# An antibody Fv against the ribosomal protein mL53

The surface to picture is a set of strands on large ribosomal subunit protein mL53, bordered by loops and stretches of helix. Our binder, an antibody Fv, lays its heavy chain (HC) mainly across the strands, while its light chain (LC) covers the border. Nobody has measured binding here; the structures and outcomes all come from a prediction model.

Here is the target: MLTRFITDVSTRFNPFSAKAKAARLFLSFLPPNARSNGMNITTQLLPRNSTETPLLYVKFKDGKEMNLDVENMGIKSIVEEVDRHSRILQKQADLNDG

And here is the starting design: VH: QVQLQQSGADLVRPGASVKLSCTASGFTLSKKFMHWVKQRPEQGLEWIGRIHAIFGLTKYAPKFQDKATLTADTSSNTAYLQLSSLTSEDTAVYYCGRTGNTASWGQGTTLTVSS VL: DIVMTQSQKLMSTSVGDRVSITCKASQIIDESAAWYQQKPGQSPKPLIYLGYARATGVPDRFTGSGSGTDFTLTINNVQSDDLADYFCLQEYSGRMTFGAGTKLELK

Co-folded model of the target and the binder:
């Protein structure tokens, strides 16, 4: 997963729910030095009996903000949505260096 | 059409508190980071902080940590800036806004702190 | 906190000129710089984000360049409507700090 242009990742999920799997996996794809390189990462764990929905939020350096439907999307689809925008920003960055 | 409508000008006494509002249309405010900025004529622009209402996340510039409180009301799609223990240094125009490609800022609220 | 320094407080120019306004960050901020324009009595208007990218509706005579610590806003073919204050700012790690501003005026 291309993370160079991500500034914020915020998630809320019940760690004991099957519906939380995509959110947990998304966090595992972040590089281990993300926080020290300036990424703001927030994880809010819901109680086992919570009725609140899981949430995943991603913000990019160009100000784009994504609210990803982790309840109904698989991790592959979530990563593809994030990477599609990251690739747009990478292409713009490559053109600016030329 | 994205718009941010801020509350009208306010005149308050030193030592009081004030709550300035910023109402969004064209997007769900609680799903985004909202920023607040202060401007005095000779001091330029100063970032106060930002809020993401759904996650309850706030971040403040150090100068404003004990001065400002950011909140939001999801049902009214409105963000708030509360300023406490007002002094003449708090006399300024205050802006709410978003950053980036589609950045949008409100019209500003003039606050006057006068005895 | 990250300091943004605009060494040019005032710049005089003529319609049709090219001007460059400079800004220096106190630490490496990669491409996380932006430029705002402000006219008297108006809200700040975003011009440039990501160091080089024009905000929606901004004419292409405004260009941003630089990365790391040194950033430049270039205005080609200056128009009378471009006379304003110009602020650089950083947006690194979800925080913002503004330079003191550069006023652009006619000779």
């Amino acid at each position: 997963m291309l993370t160079r242009f991500i500034t914020d990742v915020s998630t809320r999920f019940n760690p004991f729910s099957a519906k939380a799997k995509a959110a947990r996996l998304f966090l595992s794809f972040l590089p281990p030095n993300a926080r020290s390189n300036g990424m703001n990462i927030t994880t809010q764990l819901l109680p086992r009996n919570s009725t609140e929905t899981p949430l995943l939020y991603v913000k990019f350096k160009d100000g784009k903000e994504m609210n990803l439907d982790v309840e109904n999307m698989g991790i592959k689809s979530i990563v593809e949505e994030v990477d599609r925008h990251s690739r747009i920003l990478q292409k713009q960055a490559d053109l600016n260096d030329g | 059409q994205v718009q941010l409508q801020q509350s009208g000008a306010d005149l308050v006494r030193p030592g009081a508190s004030v709550k300035l509002s910023c109402t969004a249309s064209g997007f769900t405010l609680s799903k985004k980071f909202m920023h607040w900025v202060k401007q005095r004529p000779e001091q330029g622009l100063e970032w106060i902080g930002r809020i993401h209402a759904i996650f309850g996340l706030t971040k403040y510039a150090p100068k404003f940590q004990d001065k400002a409180t950011l909140t939001a009301d999801t049902s009214s799609n409105t963000a708030y800036l509360q300023l406490s223990s007002l002094t003449s240094e708090d006399t300024a125009v205050y802006y709410c806004g978003r950053t980036g490609n589609t950045a949008s800022w409100g019209q500003g609220t003039t606050l006057t702190v006068s005895s | 906190d990250i300091v943004m320094t605009q060494s040019q407080k005032l710049m005089s120019t003529s319609v049709g000129d090219r001007v460059s306004i400079t800004c220096k960050a106190s630490q490496i901020i990669d491409e996380s710089a932006a430029w705002y324009q402000q006219k008297p009595g108006q809200s700040p208007k975003p011009l440039i984000y990501l160091g080089y990218a024009r905000a929606t509706g901004v004419p292409d005579r405004f260009t941003g360049s630089g990365s790391g610590t040194d950033f430049t806003l270039t205005i080609n073919n200056v128009q009378s409507d471009d006379l304003a204050d110009y602020f650089c700012l950083q947006e690194y790690s979800g925080r913002m700090t503004f330079g003191a501003g550069t006023k652009l005026e006619l000779k």

Numbering runs sequentially along each chain rather than by an antibody scheme. Binder residues always carry HC or LC, and all others belong to the target. We compare each variant with the parent sequence, meaning the best design up to that point.

## CDR-H1 and CDR-H2 on the strands

We begin with HC K31Y in CDR-H1, where the lysine only grazes Tyr57 and Asn67. Engineered into the parent sequence, this edit is predicted to loosen binding greatly. The tyrosine settles against Asn67 and HC Ile54 reaches Leu55, but HC Arg98 loses its salt bridge to Glu65, and LC Tyr52 leaves Gln92. In this setting, the new packing may not repay the lost charge pair.

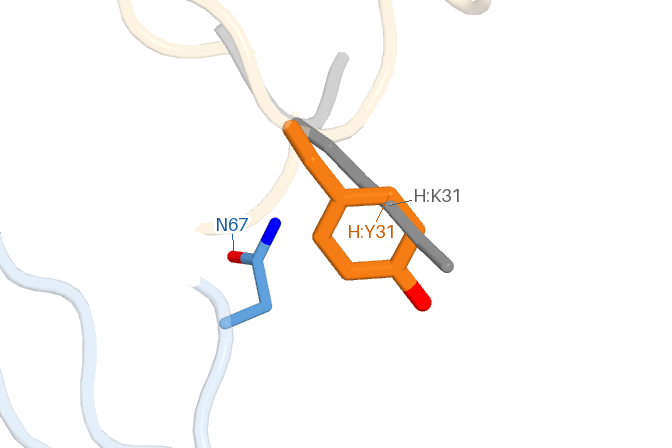
HC K31Y beside Asn67, with the old side chain in gray, the new one in orange and the target's residues in blue. The close-ups each come from a single predicted structure, whose polar contacts are dashed; the discussion ignores those that don't recur across predictions.

HC L57Q replaces a CDR-H2 leucine that rests on Thr42. The model calls it a loss for binding. Glutamine hydrogen-bonds to Ser10, Asn40 and Thr42, while LC Ser93 gives up its bonds to Gly38 and Asn40. Polar groups must shed water to pair up, so new hydrogen bonds need not be worth more than a well-fitted leucine. We stay with the parent sequence.

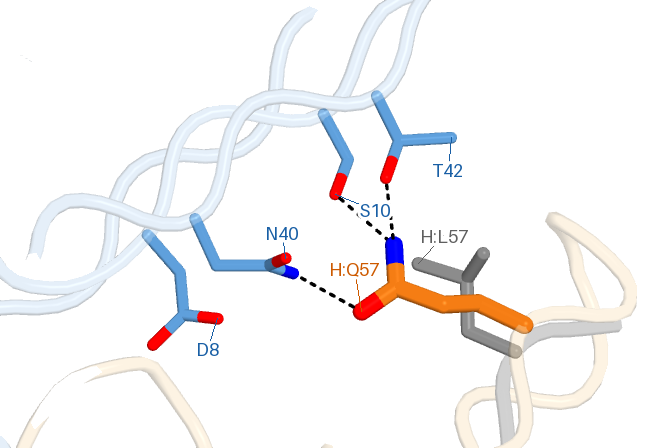
HC L57Q with the target's Asp8, Ser10, Asn40 and Thr42.

## Around Lys61, Asp62 and Glu65

In CDR-H3, HC G100A adds a methyl group to a glycine that skims Asp62 and Gly63. This variant is predicted to be no different from the parent sequence in binding. Alanine meets Asp62, and LC Ser93 loses its hydrogen bond to Gly38. There seems to be room for the methyl but little reward, so glycine stays.

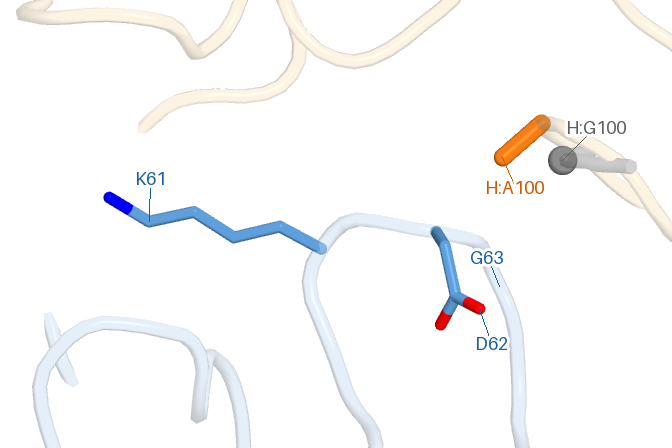
HC G100A with the target's Lys61, Asp62 and Gly63.

Now take HC K32H, at a CDR-H1 lysine that lies against Glu65. Here, computed binding goes up. Histidine keeps that packing and adds a hydrogen bond to Glu65. Elsewhere, LC Glu91 gains a salt bridge to Lys59, and LC Tyr52 packs against Ala93. Lysine had the complementary charge but formed no salt bridge; the more rigid ring probably presents its donor better. This variant becomes the parent sequence.

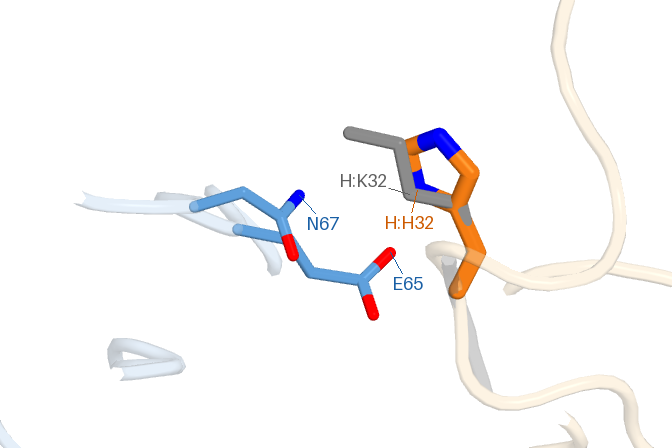
HC K32H with the target's Glu65 and Asn67.

LC D30E lengthens a CDR-L1 aspartate that has no lasting contact with the target. Carrying it, the binder is expected to bind like the parent sequence. The glutamate reaches Lys61 and forms a salt bridge, but LC Glu31 already pairs with that lysine, so another acid may add little. We leave the edit behind.

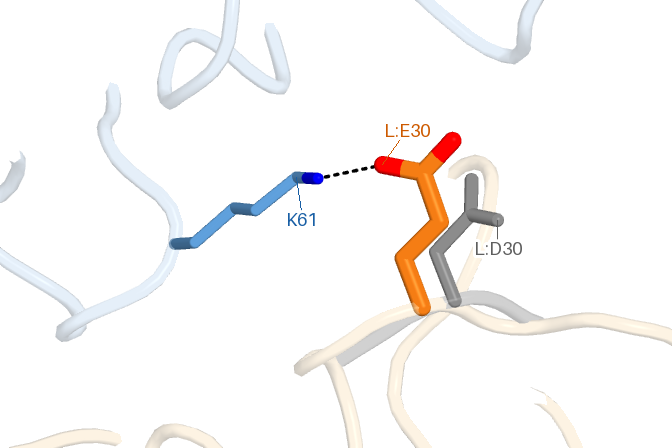
LC D30E with the target's Lys61.

## CDR-H2 over Tyr57

HC F55A removes a ring that spreads across Ser10, Thr11, Arg12, Gln44, Leu55 and Tyr57, from a residue that also makes a backbone hydrogen bond with Gln44. With alanine in place, the model suggests much worse binding. It cannot place the binder with confidence, so we have no new contacts to read. A methyl presumably leaves most of that broad patch uncovered.

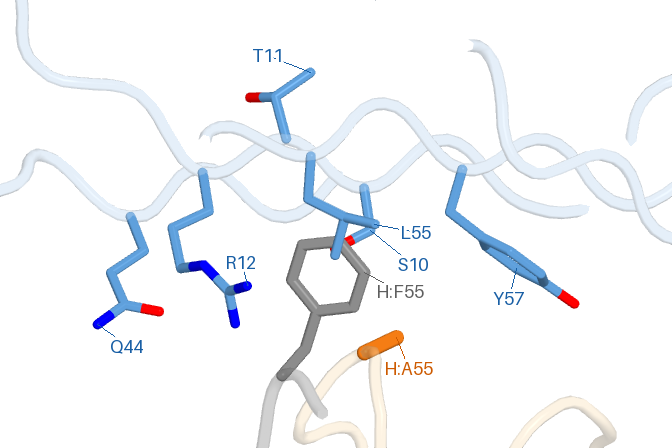
HC F55A with the target's Ser10, Thr11, Arg12, Gln44, Leu55 and Tyr57.

Nearby, HC H52N changes a histidine that leans on Tyr57. Introduced into the parent sequence, the edit sharply weakens predicted binding. Asparagine hardly reaches the tyrosine, and the salt bridges from HC Arg98 to Glu65 and LC Glu91 to Lys59 disappear. An amide can mimic some of histidine's hydrogen bonding, but the ring's packing surface seems to be what counts.

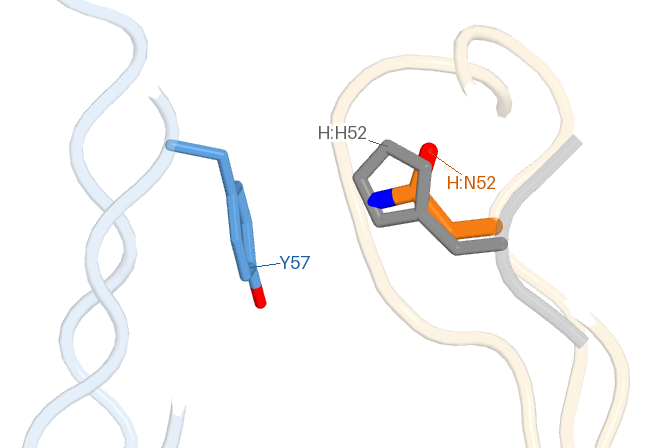
HC H52N with the target's Tyr57.

HC F55L returns to the phenylalanine spanning the patch from Ser10 to Tyr57, offering an aliphatic side chain. This is a large predicted loss for binding. Leucine retains Ser10, Leu55 and Tyr57, but lets go of Thr11, Arg12 and Gln44, backbone hydrogen bond included. Together with the alanine result, this suggests that the site needs the reach and flat face of a ring as well as hydrophobicity.

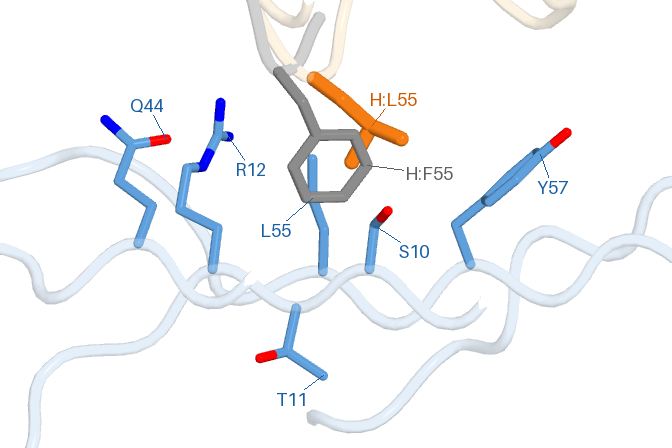
HC F55L with the target's Ser10, Thr11, Arg12, Gln44, Leu55 and Tyr57.

HC H52S puts a small hydroxyl side chain where histidine meets Tyr57. In the model, this variant is a far weaker binder than the parent sequence. Serine holds no stable contact with the target, and new packing by HC Ile54 on Leu55 and LC Tyr92 on Asn37 does not compensate. As with asparagine, the likely cost is the missing ring.

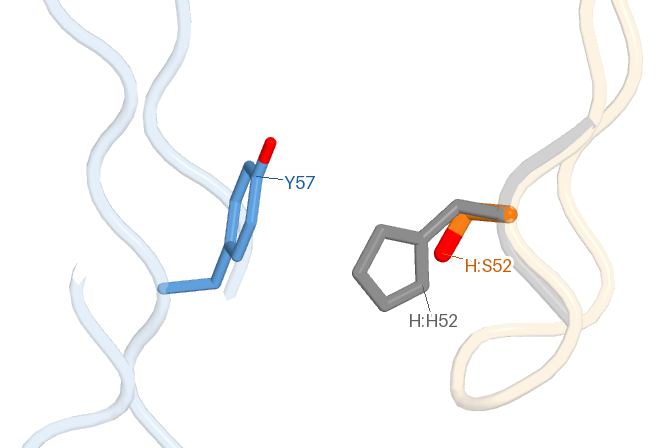
HC H52S with the target's Tyr57.

## From Asp62 across to Asn40

HC N101G strips the side chain from a CDR-H3 residue whose backbone hydrogen-bonds to the backbone of Asp62. Predicted binding goes down. That bond survives, although the salt bridge between LC Glu91 and Lys59 is lost. The local contacts do not explain the result; perhaps glycine makes the loop too flexible.

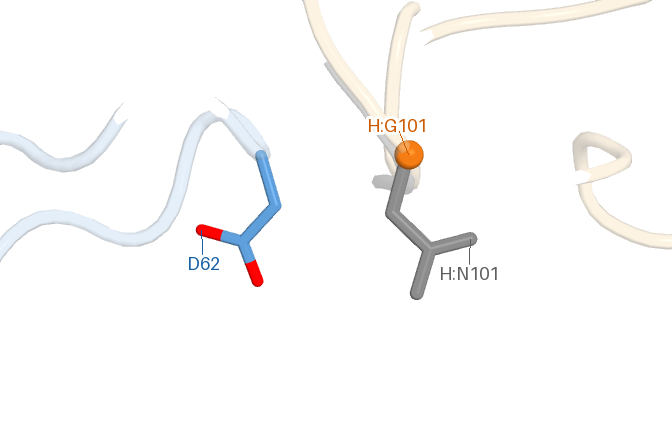
HC N101G with the target's Asp62.

With HC L57M, the leucine on Thr42 becomes a longer, unbranched hydrophobe. Carrying this edit, the binder is computed to bind far worse than the parent sequence. Methionine touches both Ser10 and Thr42, while LC Ser93 trades its backbone bond with Asn40 for one with Gly38. These changes hardly account for so large a drop. Since glutamine also fell short, leucine's compact, branched shape may be what suits the site.

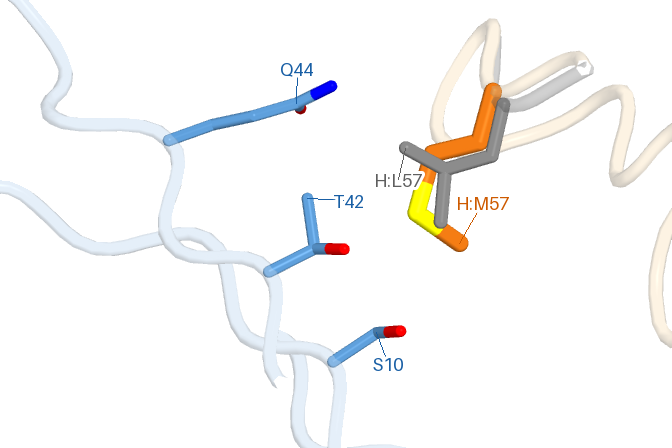
HC L57M with the target's Ser10, Thr42 and Gln44.

HC R50M removes the charge from a CDR-H2 arginine that forms a salt bridge with Asp8 but also sits near the positive Lys59. With methionine there, we expect much worse binding. The model finds no reliable arrangement for the complex. The pairing with Asp8 probably matters far more than any relief from repulsion.

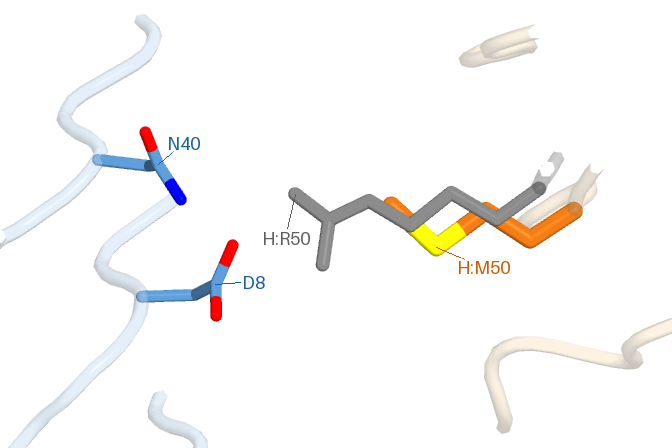
HC R50M with the target's Asp8 and Asn40.

In CDR-L3, LC G94A alters a glycine that just brushes Asn40. Built into the parent sequence, it loosens modelled binding. Alanine gets no better hold on Asn40. LC Asp30 gains a salt bridge to Lys61, but LC Glu31 stops packing there, and hydrogen bonds vanish from HC Lys59 to Asn40 and from HC Thr99 to the target's Lys59. The methyl may nudge the loop and disturb its neighbours.

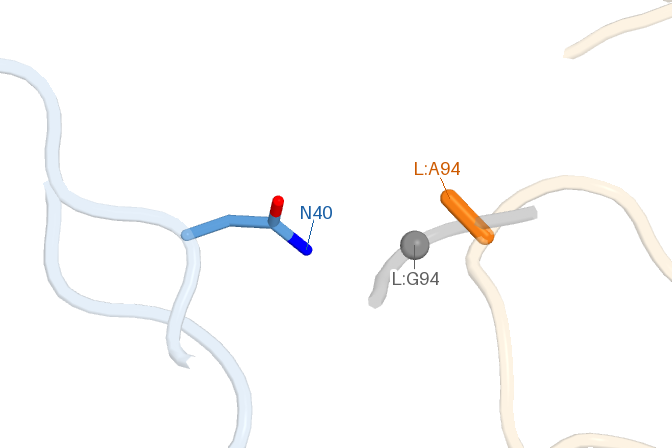
LC G94A with the target's Asn40.

## The strand face and its borders

HC F33V shrinks a CDR-H1 phenylalanine that packs against Asp8 and Tyr57 and bonds to Glu65 through its backbone. The edit is a predicted gain for binding. Valine gives up Asp8 but keeps the other contacts. HC Ile54 now makes a backbone hydrogen bond to Arg12 and packs on Leu55, and HC Arg50 is no longer close to the target's Lys59. Against that, LC Glu91 comes near the like-charged Asp8, and LC Ser93 loses its bond to Asn40. The smaller side chain may let CDR-H2 seat better on the strands. This is our new parent sequence.

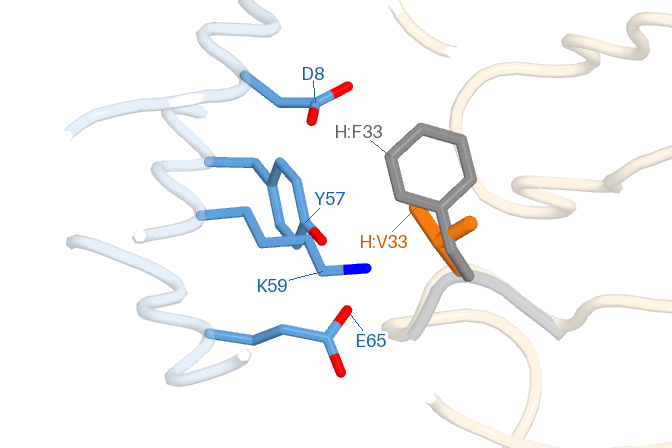
HC F33V with the target's Asp8, Tyr57, Lys59 and Glu65.

LC L50V shortens a CDR-L2 leucine that now touches Phe5 and Lys61. The variant is computed to bind no differently from the parent sequence. Valine keeps only Lys61, but LC Glu31 takes over the contact with Phe5, and LC Ser32 hydrogen-bonds to Lys61. Neighbours appear to make up the difference, and we keep leucine.

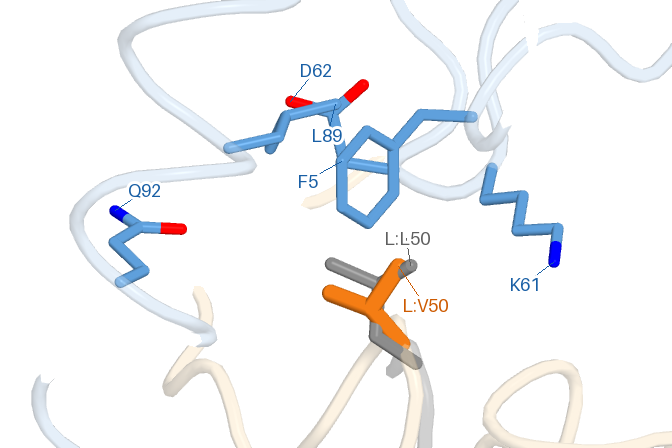
LC L50V with the target's Phe5, Lys61, Asp62, Leu89 and Gln92.

We apply HC K31Y to the current parent sequence, in which the lysine makes a backbone hydrogen bond to Asn67. Predicted binding stays put. Tyrosine keeps that bond and packs against Asn67, this time without costing the HC Arg98 salt bridge. The intervening edits, HC K32H and F33V, may help the loop accommodate it, though we cannot separate their roles. Lysine remains.

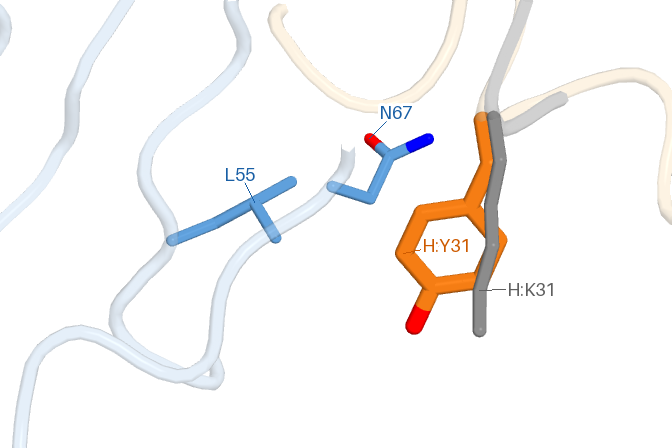
HC K31Y with the target's Leu55 and Asn67.

HC H52G removes the whole side chain of the histidine resting on Tyr57. Carrying it, the binder is predicted to bind far worse than the parent sequence. The binder shifts on the target, leaving glycine faintly touching Asn67. HC Val33 comes off Tyr57, and HC His32 loses Glu65, which instead engages HC Val33, HC His35 and HC Arg50. Taken with asparagine and serine, this suggests that the ring helps hold the binder in position.

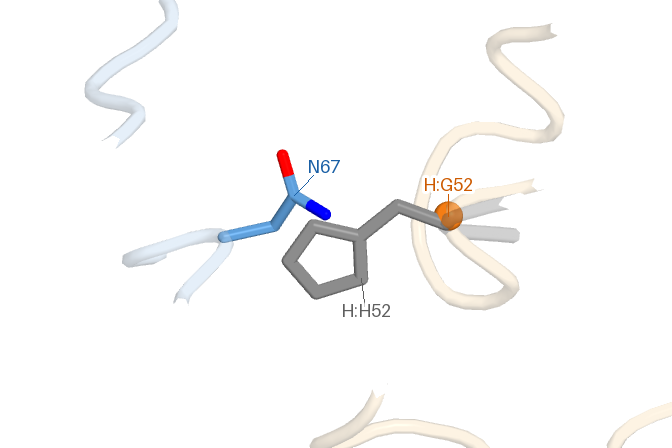
HC H52G with the target's Asn67, the old binder overlaid on the new pose.

## The interface as a whole

The best design carries HC K32H and HC F33V. It is predicted to bind far better than the starting design, and its interface is modelled with confidence.

Its sequence is: VH: QVQLQQSGADLVRPGASVKLSCTASGFTLSKHVMHWVKQRPEQGLEWIGRIHAIFGLTKYAPKFQDKATLTADTSSNTAYLQLSSLTSEDTAVYYCGRTGNTASWGQGTTLTVSS VL: DIVMTQSQKLMSTSVGDRVSITCKASQIIDESAAWYQQKPGQSPKPLIYLGYARATGVPDRFTGSGSGTDFTLTINNVQSDDLADYFCLQEYSGRMTFGAGTKLELK

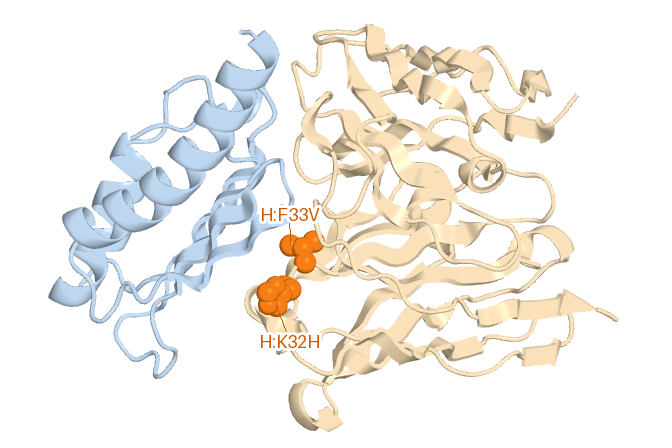
The final complex, with the target in pale blue, the binder in pale orange and the side chains that differ from the start as orange spheres.

So what does mL53 want from a binder? The predictions favor a CDR-H2 with a broad aromatic ring at HC Phe55, covering the strands around Leu55 and Tyr57, and another ring at HC His52 against Tyr57. They favor a positive charge at HC Arg50 for Asp8, and a branched hydrophobe at HC Leu57 for Thr42. In CDR-H1, they prefer histidine at HC position 32, hydrogen-bonded to the Glu65 that also pairs with HC Arg98, and a compact valine at HC position 33.

The modelled border is more forgiving: LC Asp30, LC Leu50 and HC Gly100 each accept a conservative edit without benefit. Tyrosine at HC position 31 is at best neutral, depending on its neighbours.

The predictions argue against shrinking either CDR-H2 ring, neutralizing HC Arg50, putting glutamine or methionine at HC Leu57, reducing HC Asn101 to glycine, or enlarging LC Gly94. They favor side chains that fit while preserving the surrounding interactions, since an added contact alone often brings no predicted gain.